# A nanobody against the ferredoxin subunit of phenylpropionate dioxygenase

Let's begin with the surface our nanobody covers on the ferredoxin subunit of phenylpropionate dioxygenase. A short helical stretch leads into strands that display a phenylalanine among acidic side chains, and a neighbouring loop offers a proline and a leucine. Every structure and outcome here is a computer prediction, untested at the bench.

Here is the target: MSEQWVCAGHAGALSEDTPIEFKRTDGVEIGIYRVGDEVYALENVCPHAYALLTQGFVDEGTVECPLHEAVFDIRTGECLKGPGGRALKQYAVRLAGEEIQIKVE

Here is the starting binder: EVQLVESGGGLVQAGGSLRLSCAASGFAVSKSYIGWYRQAPGKQRVVVASINKNGKPYYPDSVKGRFTISRDNAKNTVYLQMNSLKPEDTAVYYCAKRDRYGGGHYNHWGQGTQVTVSS

The two are predicted to dock like this:
């Protein structure tokens, strides 16, 4: 029970330009990204106002919020540009074969 | 050379509808982040719709449910369907391609099209 992973999508749908949206059963919205050979999962709701980051501009390891153009580092969740703010929460994610998996807390 | 040309603006009564077009050249809309923005007199330019590279749209709450962005990849054109228009939607509307230059992000802008909603 303590080490459960759930399917969040297919690895073939994920590229550096095509993040995946995943919503946990508890309602938490997660964005899943590929940077190089690695996958990352971040809080998908922009901290400044409700907007999904996966709907924004993804480029070279960063994602830009579509509403106010805040920019976050995909690898760390840190806010790089914008009206200042906290880092995005990071989530455990892995590739198991062709399946993307998010760890259940 | 990247070029965007907006059309379809005009005068419309409150409650009416209007469809804007953004004809693009020099790049493929199918592989681009494109947004519609508006600027009312004396105000900053603000996003009213965008569509990312994988086709996912975004709308701010002020227009959600009334505005729809779409693209026609064969015509290399992006559309903004505006329904249930209100006087506060009066503005110059711009389409823009989001791009990266010199380590920063910037927009390639069209020249804009005026939308006037009368009560």
């Amino acid at each position: 029970m303590s080490e459960q992973w759930v399917c969040a999508g297919h690895a073939g749908a994920l590229s550096e330009d095509t993040p995946i949206e995943f919503k946990r059963t508890d309602g938490v919205e997660i964005g899943i990204y590929r940077v190089g050979d690695e996958v990352y999962a971040l809080e998908n709701v922009c901290p400044h106002a409700y907007a999904l980051l996966t709907q924004g501009f993804v480029d070279e390891g960063t994602v830009e919020c579509p509403l106010h153009e805040a920019v976050f580092d995909i690898r760390t969740g840190e806010c790089l540009k914008g009206p200042g703010g906290r880092a995005l929460k990071q989530y455990a994610v892995r590739l198991a074969g062709e399946e993307i998996q998010i760890k259940v807390e | 050379e990247v070029q965007l040309v907006e059309s379809g603006g005009g005068l419309v009564q409150a409650g009416g509808s209007l469809r804007l077009s953004c004809a693009a050249s020099g790049f493929a809309v199918s592989k681009s982040y494109i947004g519609w923005y508006r600027q009312a007199p004396g105000k900053q330019r603000v996003v009213v719709a965008s569509i990312n590279k994988n086709g996912k749209p975004y709308y701010p709450d002020s227009v959600k449910g009334r505005f729809t962005i779409s693209r026609d990849n064969a015509k290399n054109t992006v559309y903004l369907q505006m329904n249930s228009l209100k006087p506060e939607d009066t503005a110059v509307y711009y389409c823009a391609k989001r791009d990266r230059y010199g380590g920063g992000h910037y927009n390639h802008w069209g020249q804009g099209t005026q939308v006037t909603v009368s009560s």

We number residues sequentially along each chain, without an antibody numbering scheme. The nanobody meets the target mainly through its binding loops, CDR1, CDR2 and CDR3. Each step makes one or more swaps in the best design so far and is ranked against it, and only improvements carry forward.

## The central patch and its rim

Our first step is Tyr33→Met in CDR1, and computed binding goes down. The tyrosine lies against the target's Gly56 and Phe57, whereas the methionine variant cannot be placed reliably. Glycine leaves backbone exposed for a flat ring to cover, and a flexible chain may do that poorly. We keep the tyrosine.

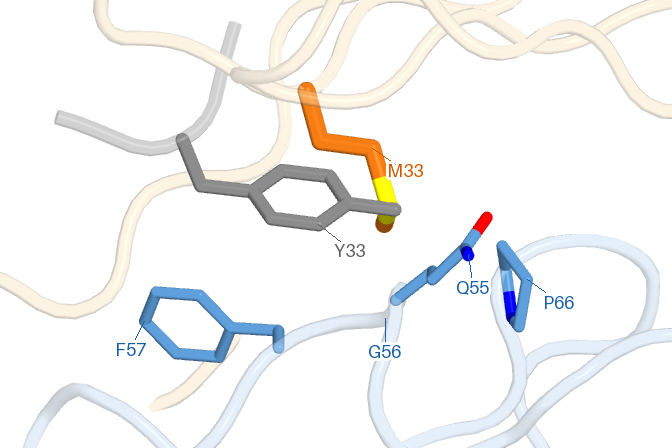
Tyr33→Met near the target's Gly56 and Phe57, with the old side chain gray, the new one orange and target residues blue. Each close-up shows one of several predicted models, with close polar atoms joined by dashes; the description keeps to bonds found in a majority of the models.

Next comes Gly103→Met in CDR3, which leaves computed binding about the same. Glycine has no consistent partner, while methionine reaches the target's Leu80. Elsewhere, binder Lys53 gains a salt bridge to target Asp59, and binder Arg100 gains hydrogen bonds to the Asp59 backbone and to target Thr62. More contacts need not mean a better design, and the glycine stays.

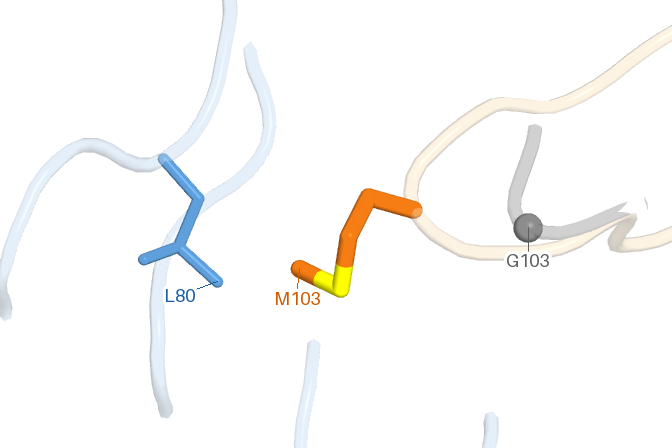
Gly103→Met beside the target's Leu80, with the old binder laid onto the new pose.

In CDR2, Tyr58→Leu is predicted to be damaging. The tyrosine rests on the target's Ala51, Pro66 and Leu67, and with leucine the binder's position becomes uncertain. Leucine is hydrophobic too, so this patch may need the breadth of a ring. We set the swap aside.

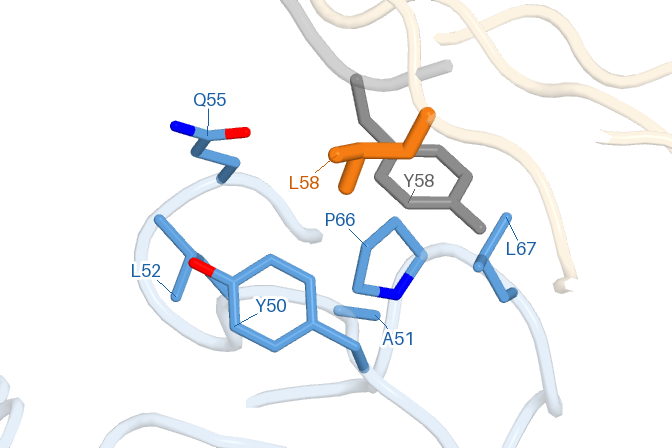
Tyr58→Leu among target residues including Ala51, Pro66 and Leu67.

## The acidic strands and their surroundings

Now take His105→Ile in CDR3: computed binding goes up. Histidine touches the target's Phe57 and hydrogen-bonds to its Glu64. Isoleucine gives up that bond and sits snugly against both residues, suggesting that nonpolar fit matters more here. The binder's Lys53 and Arg100 also gain the contacts we saw with Gly103→Met, but those brought no benefit then, so they are unlikely to be the whole explanation. Ile105 carries forward.

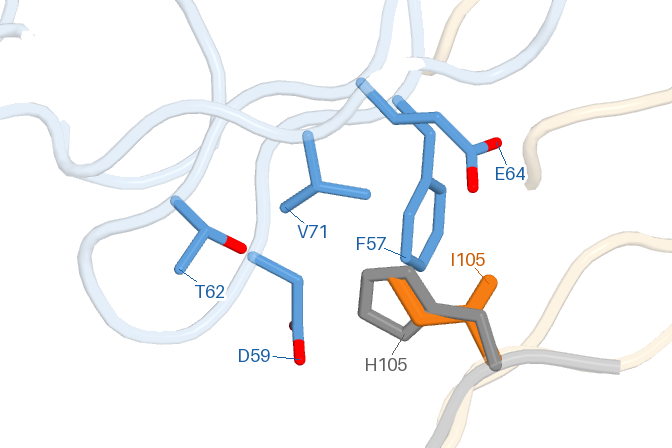
His105→Ile with the target's Phe57, Glu64 and nearby strand residues.

With Lys53→Arg in CDR2, computed binding goes down. Lysine forms salt bridges with the target's Asp17 and Asp59. Arginine keeps the Asp59 bridge, leans on target Phe57 and hydrogen-bonds to the backbone of target Val58, but touches Asp17 without pairing with its charge. That loss may outweigh the additions, so even a swap that preserves charge can cost something. Lysine remains.

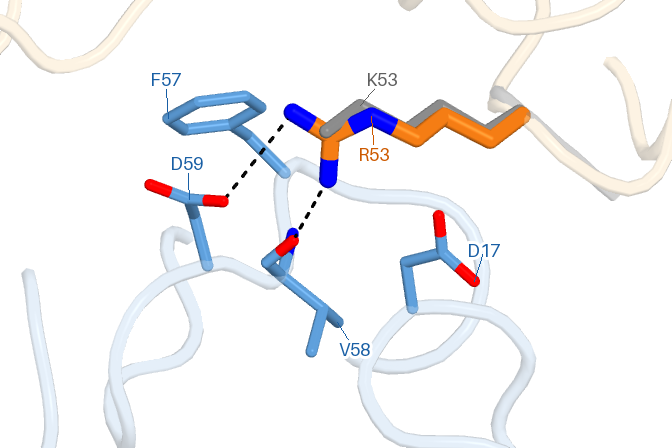
Lys53→Arg alongside the target's Asp17, Phe57, Val58 and Asp59.

The next step, Arg98→Trp in CDR3, is predicted to be severely damaging. Arginine pairs with the target's Glu64 and Glu69, and with tryptophan no dependable arrangement of the complex emerges. A bulky neutral ring cannot replace those salt bridges and may also crowd the site. We retain the arginine.

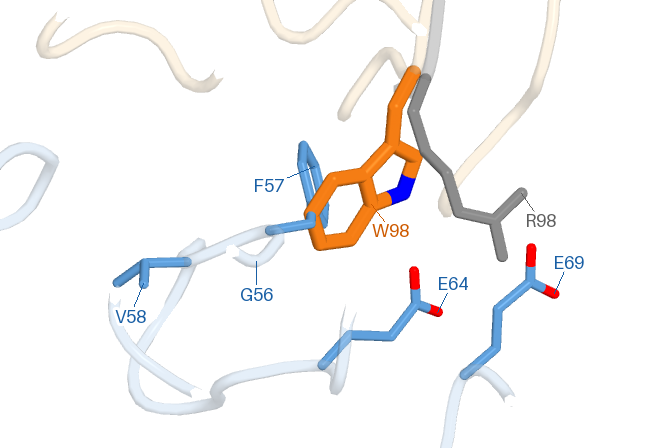
Arg98→Trp near the target's Phe57, Glu64 and Glu69, with the variant laid onto the earlier design's pose.

Further along CDR3, Gly104→Glu is predicted to be advantageous. Glycine makes no lasting contact, while glutamate forms a salt bridge with the target's Lys81. That pairing is the likely source of the gain: even a largely acidic surface can reward an acid placed beside a positive charge. Glu104 joins the best design so far.

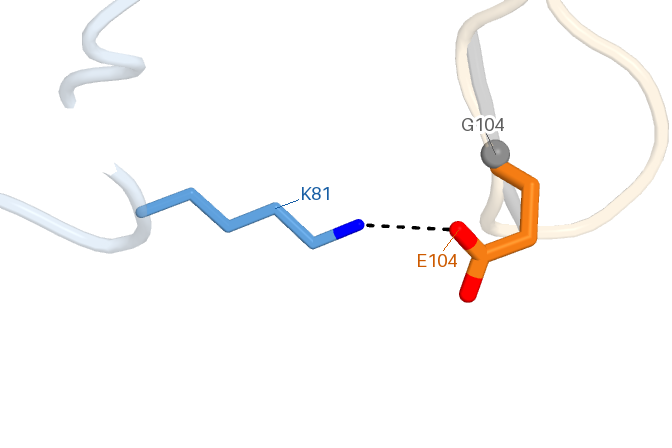
Gly104→Glu and the target's Lys81.

In the same loop we make Arg100→Asn, and computed binding goes down. Arginine forms salt bridges with the target's Asp59 and Glu60, and hydrogen-bonds to its Thr62 and Asp59 backbone. Asparagine touches both acids and target Phe57 but makes none of those bonds, presumably for lack of charge and reach. Arg100 stays.

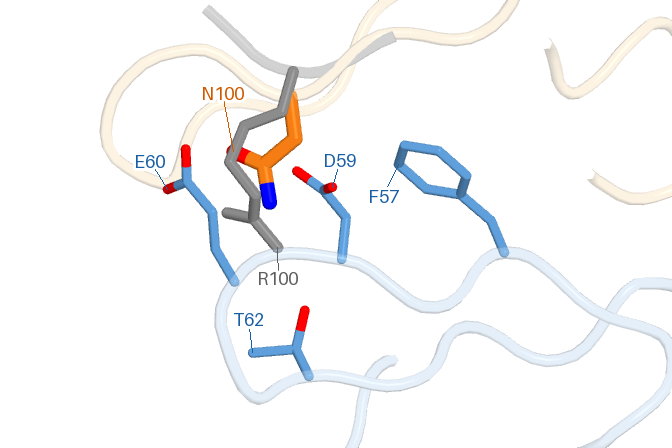
Arg100→Asn with the target's Phe57, Asp59, Glu60 and Thr62.

## The nonpolar patches and their neighbours

Back in CDR2, Tyr58→Phe makes computed binding go up. Either ring lies against the target's Ala51, Pro66 and Leu67, and the binder's framework Val47 now regains a contact with Leu67 that it had at the start. Taken with the leucine result, this suggests that the patch suits a ring and is better off without the polar hydroxyl. We adopt Phe58.

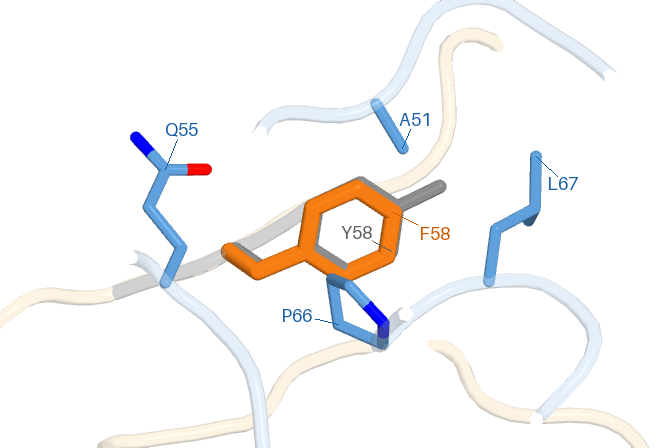
Tyr58→Phe beside the target's Ala51, Gln55, Pro66 and Leu67.

Returning to CDR1 with Tyr33→Thr, we see computed binding go down sharply. The tyrosine covers the target's Gly56 and Phe57, while the threonine variant has no trustworthy placement. Methionine and threonine are very different side chains, so their common lack of a ring is the simplest explanation. This swap is dropped.

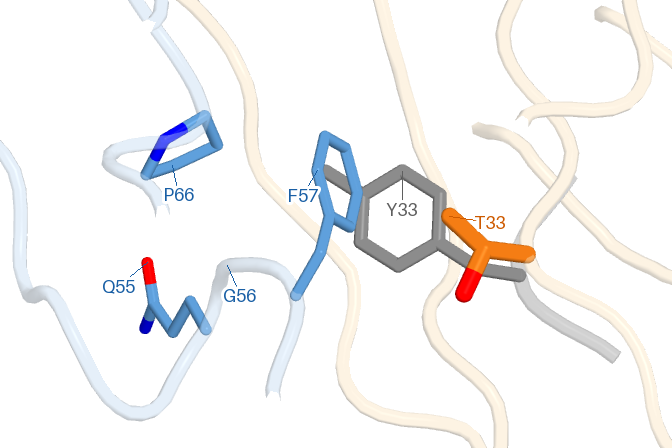
Tyr33→Thr near the target's Gln55, Gly56, Phe57 and Pro66.

Our next step combines Tyr33→Phe, Lys56→Val and Ile105→Leu, one in each loop, and the set is predicted to be advantageous. Phenylalanine preserves the tyrosine's contacts with target Gly56 and Phe57. Valine settles against target Gln55, which lysine only grazes. Leucine, like isoleucine, meets target Phe57 and Glu64. Better nonpolar fit is plausible, but we cannot credit any single swap. All three carry forward.

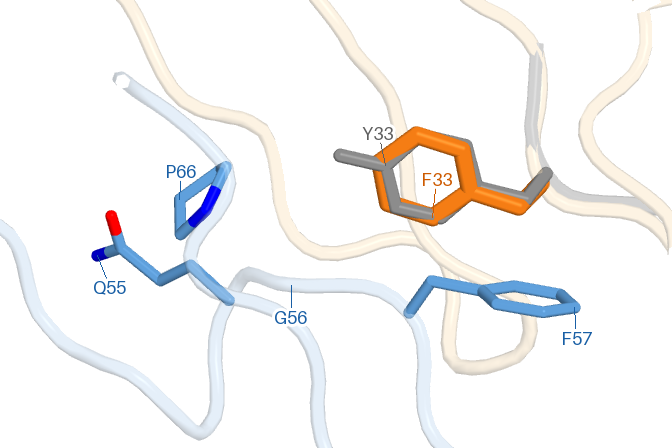
Tyr33→Phe with the target's Gln55, Gly56, Phe57 and Pro66.

Then come Asn54→Gln in CDR2 with Arg98→Gln and Leu105→Gln in CDR3, and computed binding goes down steeply. Beforehand, the asparagine touches target Thr18, the arginine pairs with target Glu64 and Glu69 beside Phe57, and the leucine rests on Phe57 and Glu64. Afterwards, the binder's placement is too uncertain to read contacts from. Losing the arginine's charge would fit the tryptophan result, though the effects cannot be separated. We keep none of them.

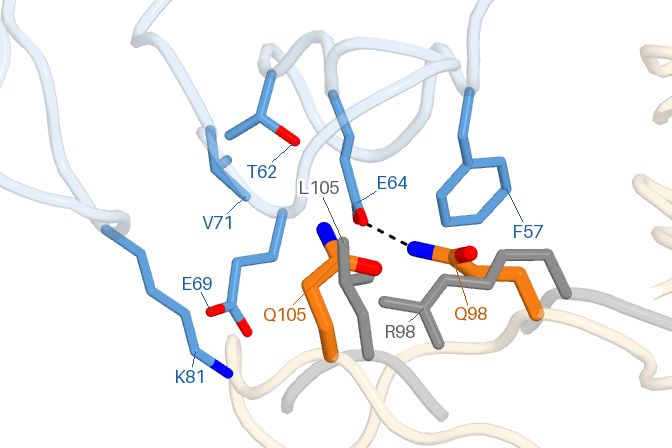
Leu105→Gln and Arg98→Gln among target residues including Phe57, Glu64 and Glu69.

In CDR2, Phe58→Ile is predicted to be strongly damaging. The phenylalanine at this stage contacts the target's Pro66 and Leu67, and isoleucine touches both, plus target Gln55. Elsewhere, binder Asn52 shifts its hydrogen bond from the backbone of target Thr54 to that of Gln55, and binder Asn54 gains hydrogen bonds to target Thr18 and the Asp17 backbone. Binder Arg98 loses its salt bridge to target Glu69. Perhaps the ring helps seat the whole nanobody, which would also account for the leucine result. Phe58 remains.

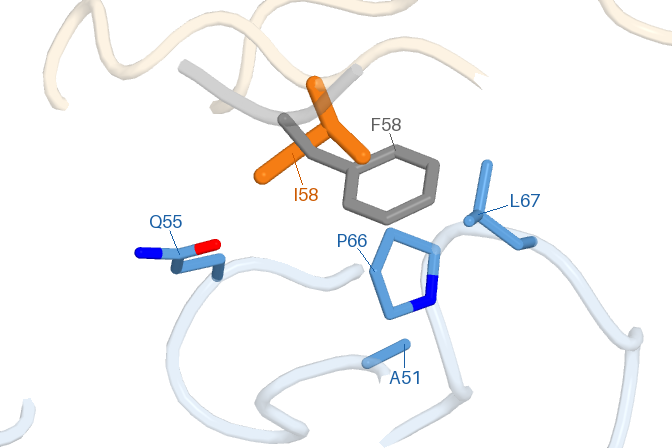
Phe58→Ile beside the target's Ala51, Gln55, Pro66 and Leu67.

## The edge under CDR2 and the adjoining strands

With Val56→Glu in CDR2, computed binding is essentially unchanged. Valine lies against the target's Gln55, while glutamate comes close to its Glu21. We might expect a penalty for bringing like charges together, so the contacts don't explain this tolerance. We stay with valine.

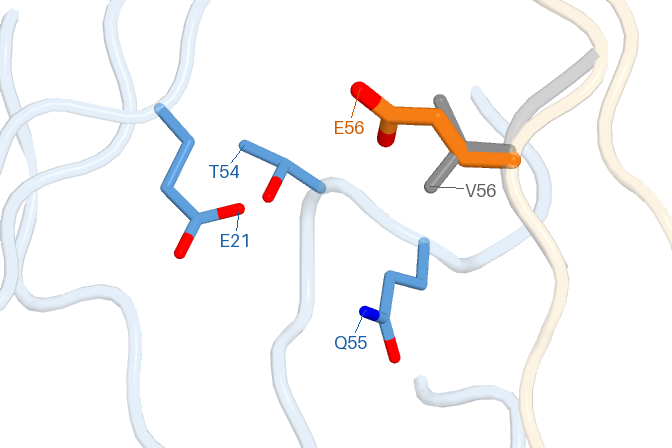
Val56→Glu near the target's Glu21, Thr54 and Gln55.

Now we make Phe33→Tyr, Lys53→Val and Leu105→Asp together, and computed binding goes down a long way. Tyrosine keeps the ring contacts with target Gly56 and Phe57. Lysine by now touches Phe57, bonds to the backbone of target Val58 and pairs with target Asp17 and Asp59, whereas valine merely brushes Asp17.

Aspartate replaces leucine's packing against target Phe57 and Glu64 with a negative charge near that glutamate. It pairs with target Lys81, but binder Glu104 loses its own bridge there. Lost salt bridges and charge repulsion are likely culprits, although this step isolates neither. The set is discarded.

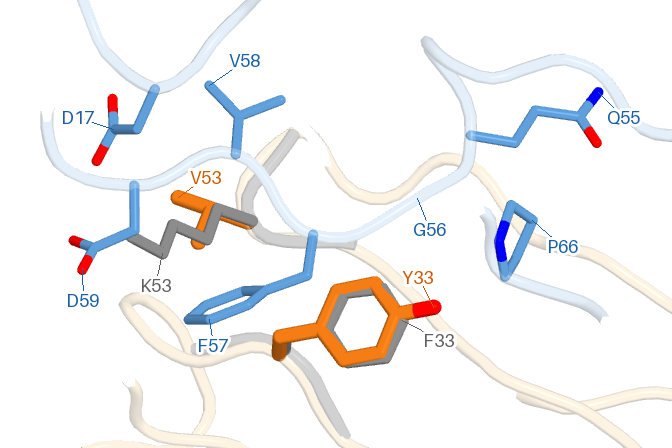
Phe33→Tyr and Lys53→Val with target residues including Asp17, Gly56, Phe57 and Asp59.

In CDR2 again, Asn54→His is predicted to be tolerated, with no clear gain or loss. Both side chains touch the target's Thr18, though binder Asn52 loses its contact with target Gln55. The position appears to have room for a larger residue, but with no improvement we keep asparagine.

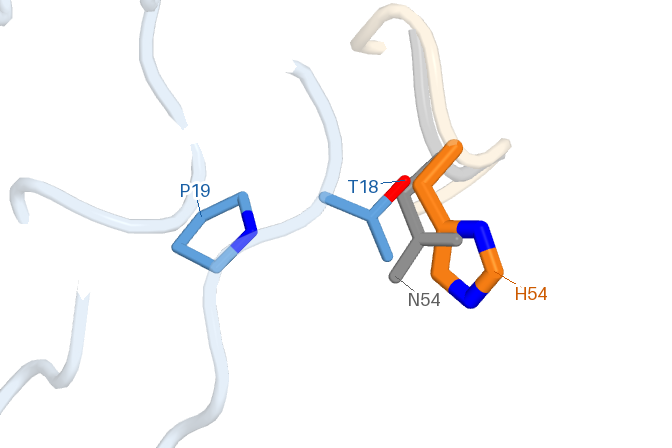
Asn54→His beside the target's Thr18 and Pro19.

## The interface as a whole

The best design of the series carries Tyr33→Phe, Lys56→Val, Tyr58→Phe, Gly104→Glu and His105→Leu. Its computed binding is far better than that of the start, and its interface is modelled with confidence.

Here is its sequence: EVQLVESGGGLVQAGGSLRLSCAASGFAVSKSFIGWYRQAPGKQRVVVASINKNGVPFYPDSVKGRFTISRDNAKNTVYLQMNSLKPEDTAVYYCAKRDRYGGELYNHWGQGTQVTVSS

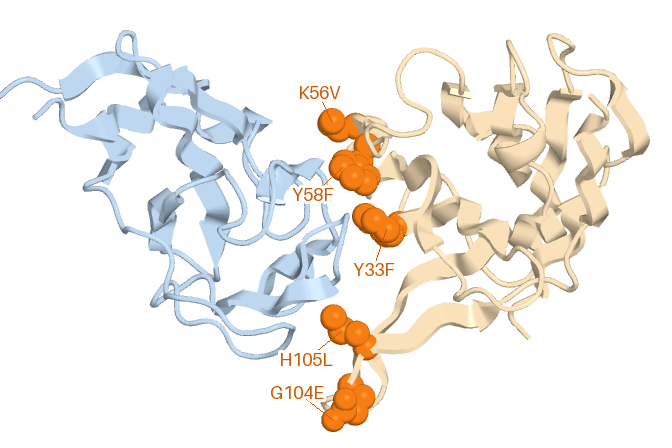
The whole final complex, with the target pale blue, the binder pale orange and side chains that differ from the start as orange spheres.

So what does this target want from a binder? The predictions favor aromatic rings at binder positions 33 and 58. The first covers target Gly56 and Phe57 and can be phenylalanine or tyrosine. The second covers target Pro66 and Leu67, and phenylalanine does best among the residues tried. At binder position 105, they favor leucine or isoleucine against target Phe57 and Glu64.

Around that packing, they favor matched charges: binder Lys53 for target Asp17 and Asp59, binder Arg98 for target Glu64 and Glu69, binder Arg100 for target Asp59 and Glu60, and binder Glu104 for target Lys81. Binder positions 54 and 56 look more forgiving.

To preserve predicted binding, avoid trading either ring for a non-aromatic side chain, removing those positive charges, or assuming that arginine can stand in for the binder's Lys53. Glutamine and aspartate at binder position 105 also look unwise, though we have seen them only alongside other swaps.